# Fitting a minibinder to a TIGR02256 family protein

Our target is an integrative and conjugative element protein of the TIGR02256 family, from Gillisia sp. Hel_I_86, possibly just one domain of it.

Here is its sequence: MFRMQLVDVLYHKSVLEVFSSEIEKFGLIETGGVLLGYNQNNQLIITRATDGGPKAIHEDFYFQADSHYIDMIIDMEYANSDGKIGYVGEWHSHPQIYPTPSEVDLNSLLEITESSKTTNILLIIGAVDFDNTKFIDQTISIIKKFNENKFYSLNQIIF

And here is our starting minibinder, 65 residues long: MKETFTEEEKDEFGDKVLKLMFKVQKKSDEKAHELFNLLLAWGNGEVSDEEFQKRVEEYEEIVAQ

Folding the sequences together gives this model.
Amino acid sequence: MFRMQLVDVLYHKSVLEVFSSEIEKFGLIETGGVLLGYNQNNQLIITRATDGGPKAIHEDFYFQADSHYIDMIIDMEYANSDGKIGYVGEWHSHPQIYPTPSEVDLNSLLEITESSKTTNILLIIGAVDFDNTKFIDQTISIIKKFNENKFYSLNQIIF
Amino acid sequence: MKETFTEEEKDEFGDKVLKLMFKVQKKSDEKAHELFNLLLAWGNGEVSDEEFQKRVEEYEEIVAQ
């Protein structure tokens, strides 16, 4: 088997602003949301990150987004973009210097990839800066392609 | 230790390494993070099947202690 071609993941800078705002608000309590965007020219373009919504569950080692809130945002972005922008994955924070995905995290990524028949990303952000001014130290970016039984990470670019 | 895996062997070994990562996590967050990044690098084609198997043995030793 030859090496697979790497694919870039491009984040609009507004996505990082959501990560910063959410993690500053919740600190060592997990937060998260979904990632919206599209695929183009072997690139995964992420144009928006959401928060979790008003009924999200935020705990020390658990996060669950408000699914109704999330579905409304996904439907709006799809409609406003004439079907171009849609769900491409999720993000959430872990209160750890060295974040790793849980078994639940990986199973969720596998399930959504299988049901959507698309490529999806899971982004986990270590929320390790306790001093009120900084929060992000390390991340794990996990790509799952439909019909492939392995995970990879890709080059991450901010635009 | 195999020089190259078939696709089925890659799937099976990848699953084995994920289970190992969860066991390593009980002993060291840092080592579990390292192992997961190694798994991703292998998925990216940056690490050969033979080299991956060799490096994974180090983590099996952590769990065995």

The site spans a target loop from Gln96 to Ser102, helical Glu103 and Leu106, a strand from Thr139 to Ile142, and a loop from Asn149 to Leu154. Our binder faces it with its first two helices.

Every structure and binding outcome here is computed, not measured. We compare each design with the baseline, the best so far, beginning with the starting sequence. Changes are always in the binder, and their contact partners are target residues.

## H33V and L40S

We would expect this variant to bind far more weakly than the baseline. Our His33 lies against Tyr98, Pro99 and Ile140, hydrogen-bonding to Gln138 and the Pro99 backbone, while our Leu40 covers Phe151 through Ser153. The variant cannot be placed reliably, perhaps because both replacements are too short.

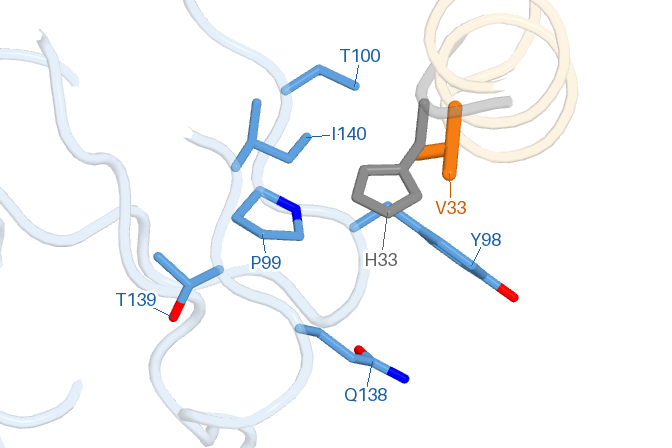
H33V near target Tyr98, Pro99 and Ile140, with the old side chain gray, the new one orange and target residues blue. In every panel, a dashed line is a polar contact in that particular model; the discussion ignores those that don't recur across predictions.

## A32S and L40I

This pair weakens predicted affinity. Position 32 grazes Thr100 either way, but Ile40 trades Phe151 and Tyr152 for Met4, keeping Ser153. The binder shifts: our Asp11 leaves Asn149, and our Glu7 forms a salt bridge with Arg3, which also sits near our like-charged Lys10. Isoleucine's branching close to the backbone may fit poorly.

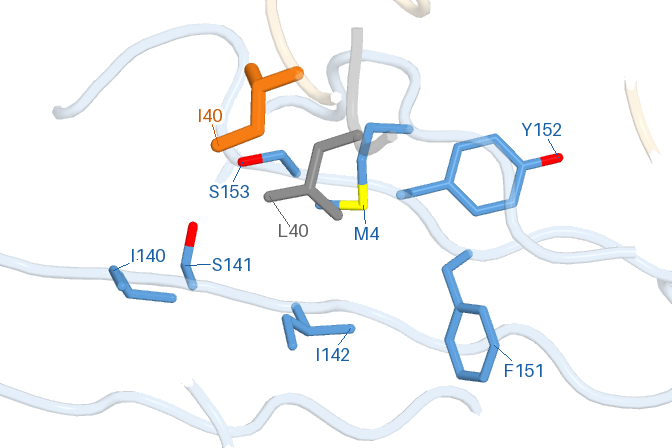
L40I with target Met4, Phe151, Tyr152 and Ser153.

## D11N and F36M

The prediction here is favorable. Asn11 still touches Asn149, without aspartate's hydrogen bond. Met36 keeps phenylalanine's contacts with Pro101, Ile140 and Ile142 but releases Leu106, and our Leu40 now reaches both isoleucines. Flexible methionine may let the helix settle closer, though we cannot separate the changes. Both enter the baseline.

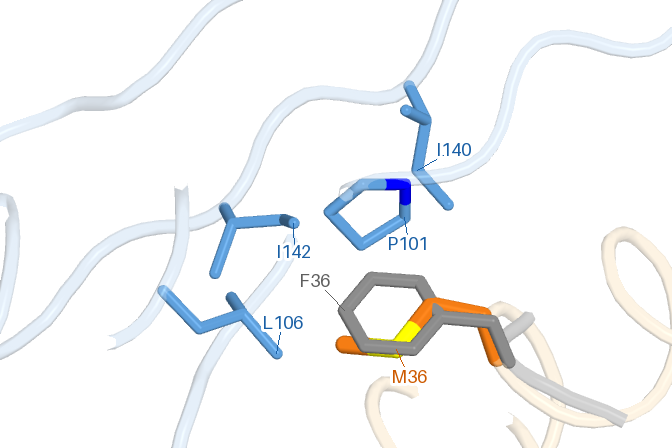
F36M among target Pro101, Leu106, Ile140 and Ile142.

## L40E and G43A

Expect much weaker binding from this design. Glutamate puts a charge where our Leu40 meets Ile140, Ile142 and Phe151, and alanine adds a methyl where our Gly43 backbone hydrogen-bonds to Lys150. No dependable pose emerges; burying that charge is a plausible cost.

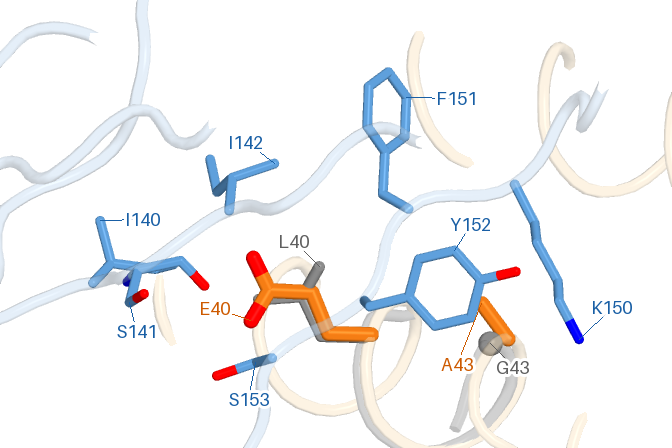
L40E and G43A laid onto the earlier pose, near target Ile142, Lys150 and Phe151.

## F22V and Q25E

These changes sharply reduce predicted affinity. In the baseline, our Phe22 rests on Ser102, Glu103 and Leu106, and our Gln25 hydrogen-bonds to Thr100 and the Pro101 backbone. The variant's placement is uncertain, but valine has less reach, and glutamate cannot donate a hydrogen bond.

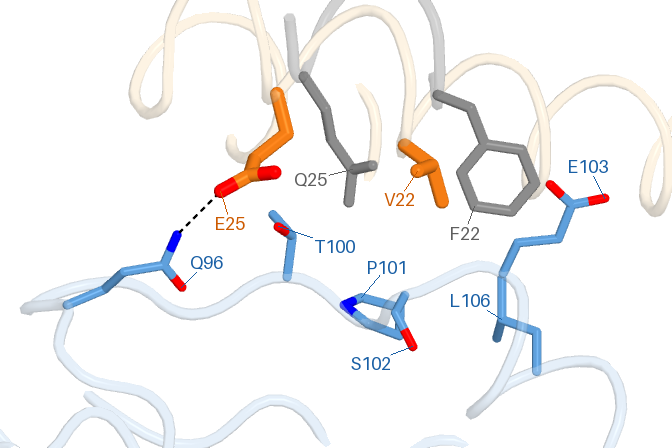
F22V and Q25E beside target Thr100, Pro101, Ser102 and Glu103.

## Q25M and E46I

This combination is favorable in the model. Met25 gives up glutamine's hydrogen bonds and lies against Thr100, whose methyl group may suit a nonpolar neighbor. Position 46, in a binder loop, has no lasting target contact before or after, though it could contribute indirectly. We carry both forward.

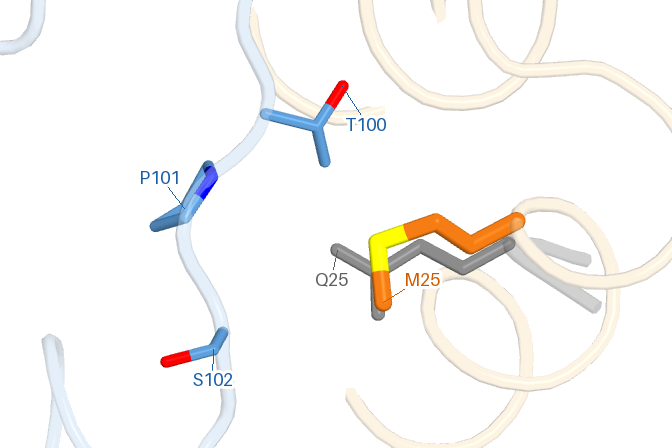
Q25M beside target Thr100, Pro101 and Ser102.

## L40T and G43W

We would expect a far looser hold on the target. Trp43 keeps the backbone hydrogen bond to Lys150 and adds packing on Lys150 and Phe151. But Thr40 retains only Ser153, and our Leu18 moves from Phe151 to Leu106. The new ring apparently cannot make up for the lost hydrophobic contacts.

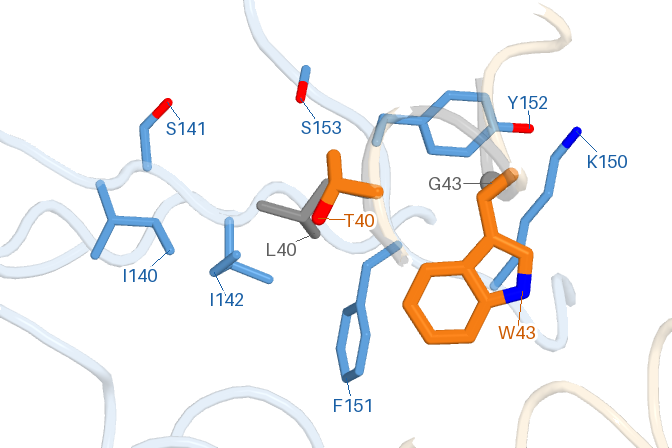
L40T and G43W near target Ile140, Lys150, Phe151 and Ser153.

## M21F and M36K

Predicted affinity falls steeply, and no trustworthy pose remains. Our Met21 sits on Thr100, where a rigid ring may crowd. Lysine roughly matches our Met36 in length, but would bring a charge to nonpolar Pro101, Ile140 and Ile142.

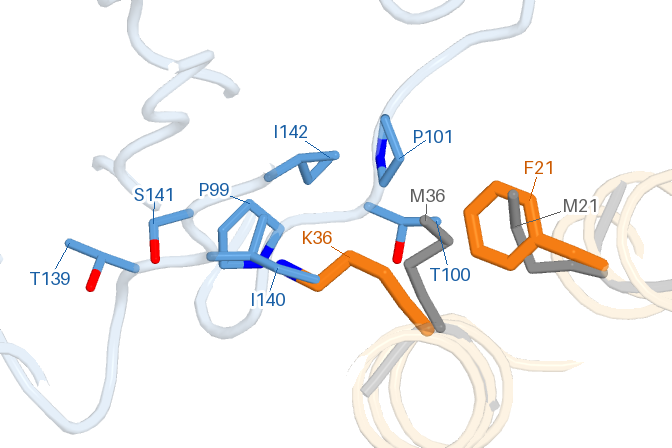
M21F and M36K laid onto the earlier pose, near target Thr100, Pro101 and Ile140.

## N11T and G43P

The computed verdict is strongly unfavorable. Thr11 contacts Asn149 more fully than asparagine does. Pro43 touches Lys150 but loses glycine's backbone hydrogen bond, and our Met25 and Ala32 leave Thr100. Proline may distort the end of the helix.

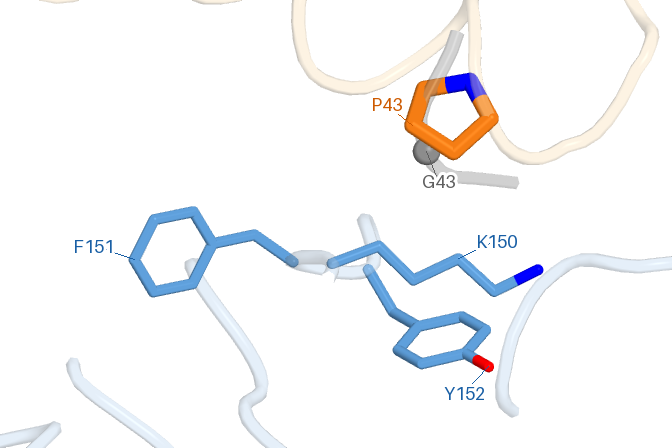
G43P beside target Lys150, Phe151 and Tyr152.

## N11F and L40I

This design is expected to bind much less tightly. A large ring replaces our Asn11, which only brushes Asn149, and isoleucine reshapes the side chain spanning Ile140, Ile142 and Phe151. Without a reliable pose, we can only suspect that shape matters at 40 as well as hydrophobicity.

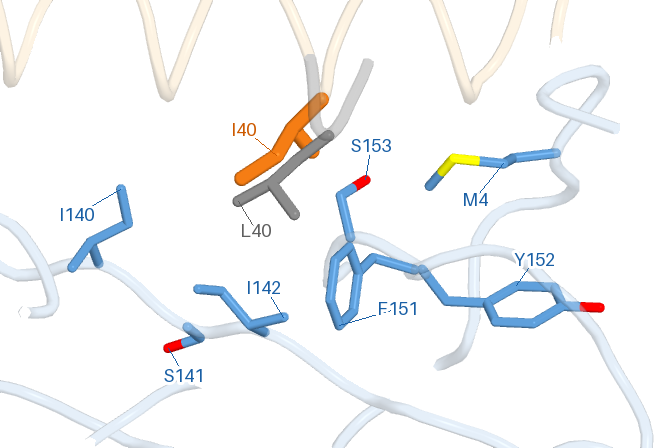
L40I among target Ile140, Ile142 and Phe151.

## F22Y and H33L

This pair greatly weakens modelled affinity, leaving the binder's position unresolved. Tyrosine adds a hydroxyl to the ring lying on Ser102 and Glu103. Leucine stays bulky, but cannot supply our His33's side-chain hydrogen bond to the Pro99 backbone. Either could be responsible.

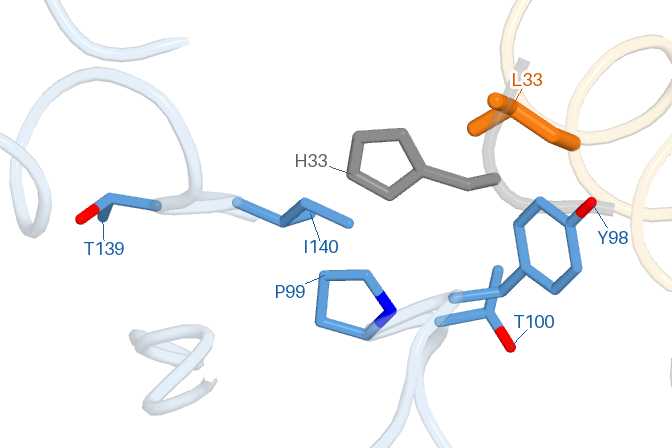
H33L near target Tyr98, Pro99 and Ile140.

## A32S and G45I

Here the prediction is very unfavorable. Ser32 only skims Thr100, where alanine sits snugly. Ile45 reaches Phe2 and Arg3, while glycine has no persistent partner. Those added contacts do not explain the decline; our loop may need glycine's backbone freedom.

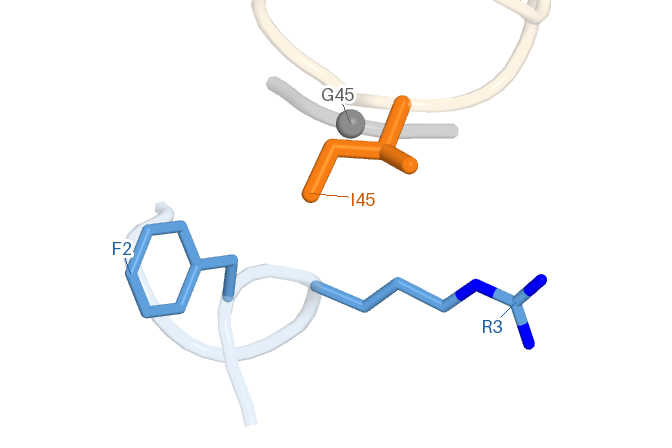
G45I beside target Phe2 and Arg3.

## F22L and M36R

We would expect binding to weaken considerably. Leucine removes our aromatic face from Ser102 and Glu103, and arginine brings charge to Met36's place against Pro101, Ile140 and Ile142. No convincing complex forms, consistent with that patch preferring nonpolar partners.

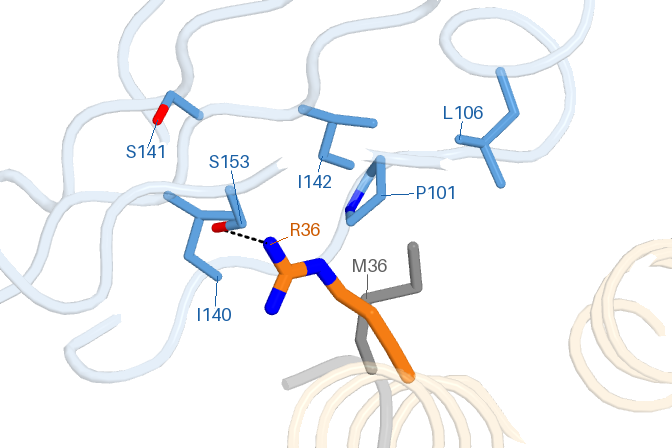
M36R among target Pro101, Ile140 and Ile142.

## L39E and L40Q

Predicted affinity drops heavily, with no secure placement. Our Leu39 only just reaches Phe151, whereas Leu40 lies across it and the strand's isoleucines. Making both polar probably leaves that hydrophobic surface poorly covered.

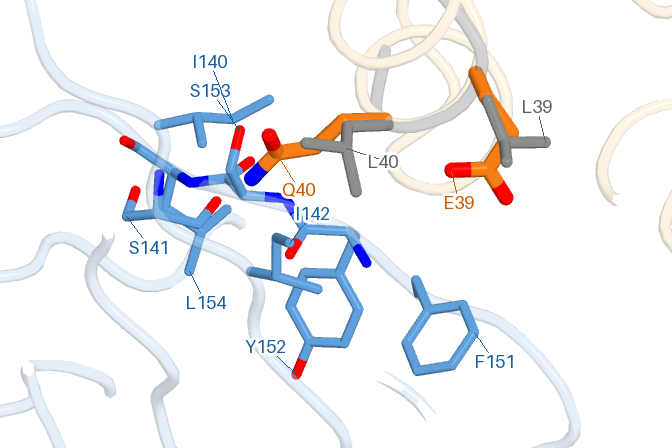
L39E and L40Q laid onto the earlier pose, near target Ile140, Ile142 and Phe151.

## F22L and D29E

The model finds this pair highly unfavorable and cannot settle on a pose. Leucine again shrinks our contact surface for Ser102 and Glu103. Glutamate keeps the charge of our Asp29, which hydrogen-bonds to Gln96, but its extra length might upset the spacing.

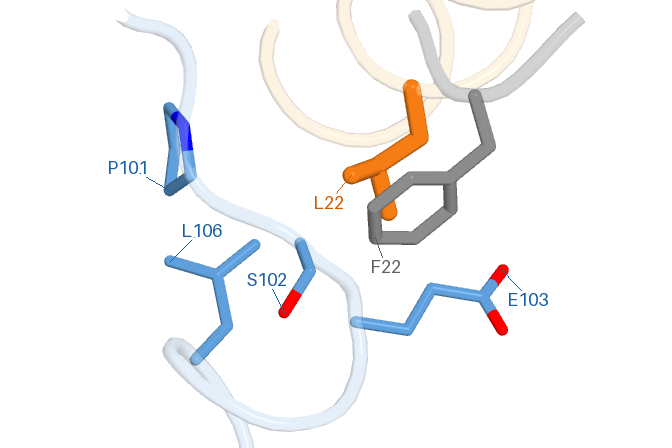
F22L beside target Ser102, Glu103 and Leu106.

## D29E and I46V

Expect this variant to bind far more weakly. Yet Glu29 still touches and hydrogen-bonds to Gln96, and position 46 still has no regular partner. Our Ala32 loses Thr100, but the contacts hardly explain so large a decline.

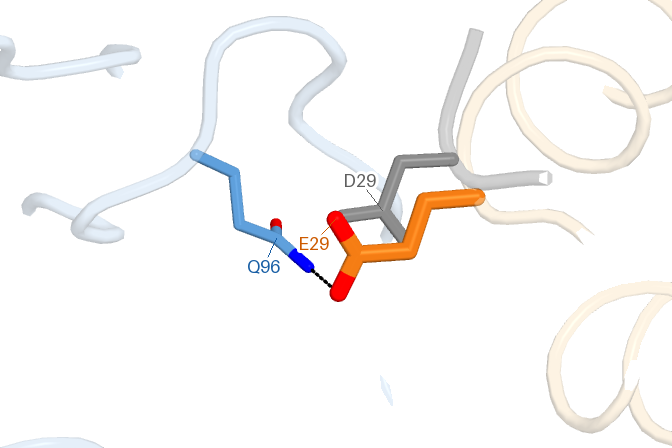
D29E with target Gln96.

## H33K and M36F

These changes cost a great deal of predicted affinity, and the pose becomes uncertain. Lysine removes our histidine ring from Tyr98, Pro99 and Ile140. Phenylalanine replaces methionine by Pro101 and Ile142, but the starting design accommodates it, so suspicion leans toward lysine.

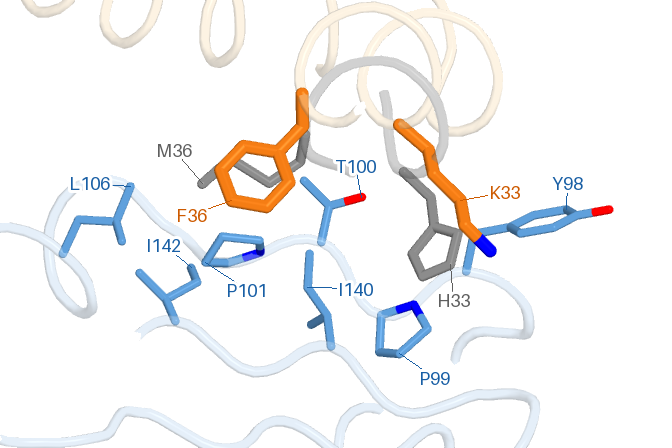
H33K and M36F near target Tyr98, Pro99, Pro101 and Ile140.

## D29E and L40I

The computed effect is strongly unfavorable. We lengthen the side chain facing Gln96 and move the branch in the one facing Ile140, Ile142 and Phe151. Both changes look conservative, yet no credible pose results, suggesting a tight tolerance for shape.

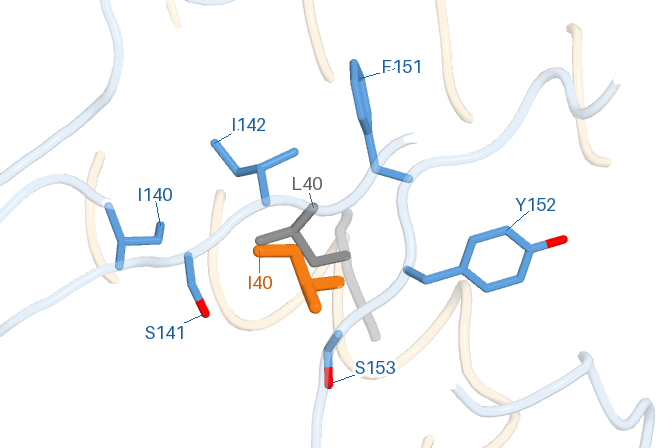
L40I against target Ile140, Ile142, Phe151 and Tyr152.

## The design with D11N, Q25M, F36M and E46I

Our best design carries these four changes. It is predicted to bind more tightly than the start, with a confidently modelled interface.

Its sequence is: MKETFTEEEKNEFGDKVLKLMFKVMKKSDEKAHELMNLLLAWGNGIVSDEEFQKRVEEYEEIVAQ

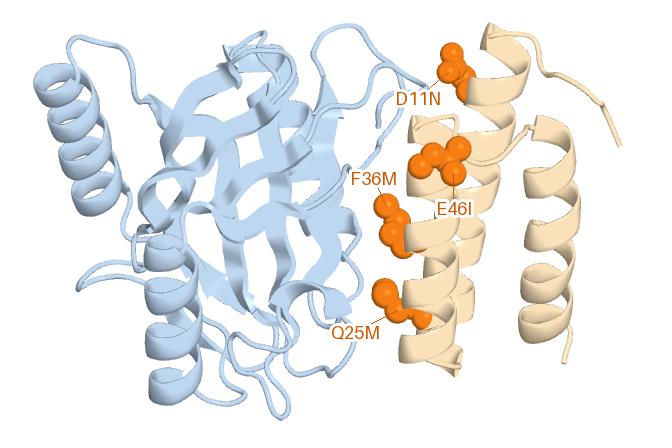
The final complex, target pale blue and binder pale orange, with changed side chains as orange spheres.

So what does this target want? Because changes come in pairs, individual preferences remain inferences. The predictions favor a nonpolar core on our second helix: Met36 against Pro101, Ile140 and Ile142, and Leu40 bridging those isoleucines to Phe151 through Ser153. They favor His33, whose ring both packs and hydrogen-bonds at Pro99, and short Asp29 facing Gln96.

Around that core, they favor our Met21, Met25 and small Ala32 against Thr100, Phe22 over Ser102 and Glu103, and Leu18 on Phe151. At the helix end, our Gly43 hydrogen-bonds to Lys150 and our Asn44 to the Ser153 backbone.

The predictions argue against charge at 36, polar or beta-branched residues at 40, replacing the rings at 22 and 33, and filling in the glycines at 43 and 45. Extra contacts at the rim are no guarantee of improvement; the favored designs keep the hydrophobic center covered.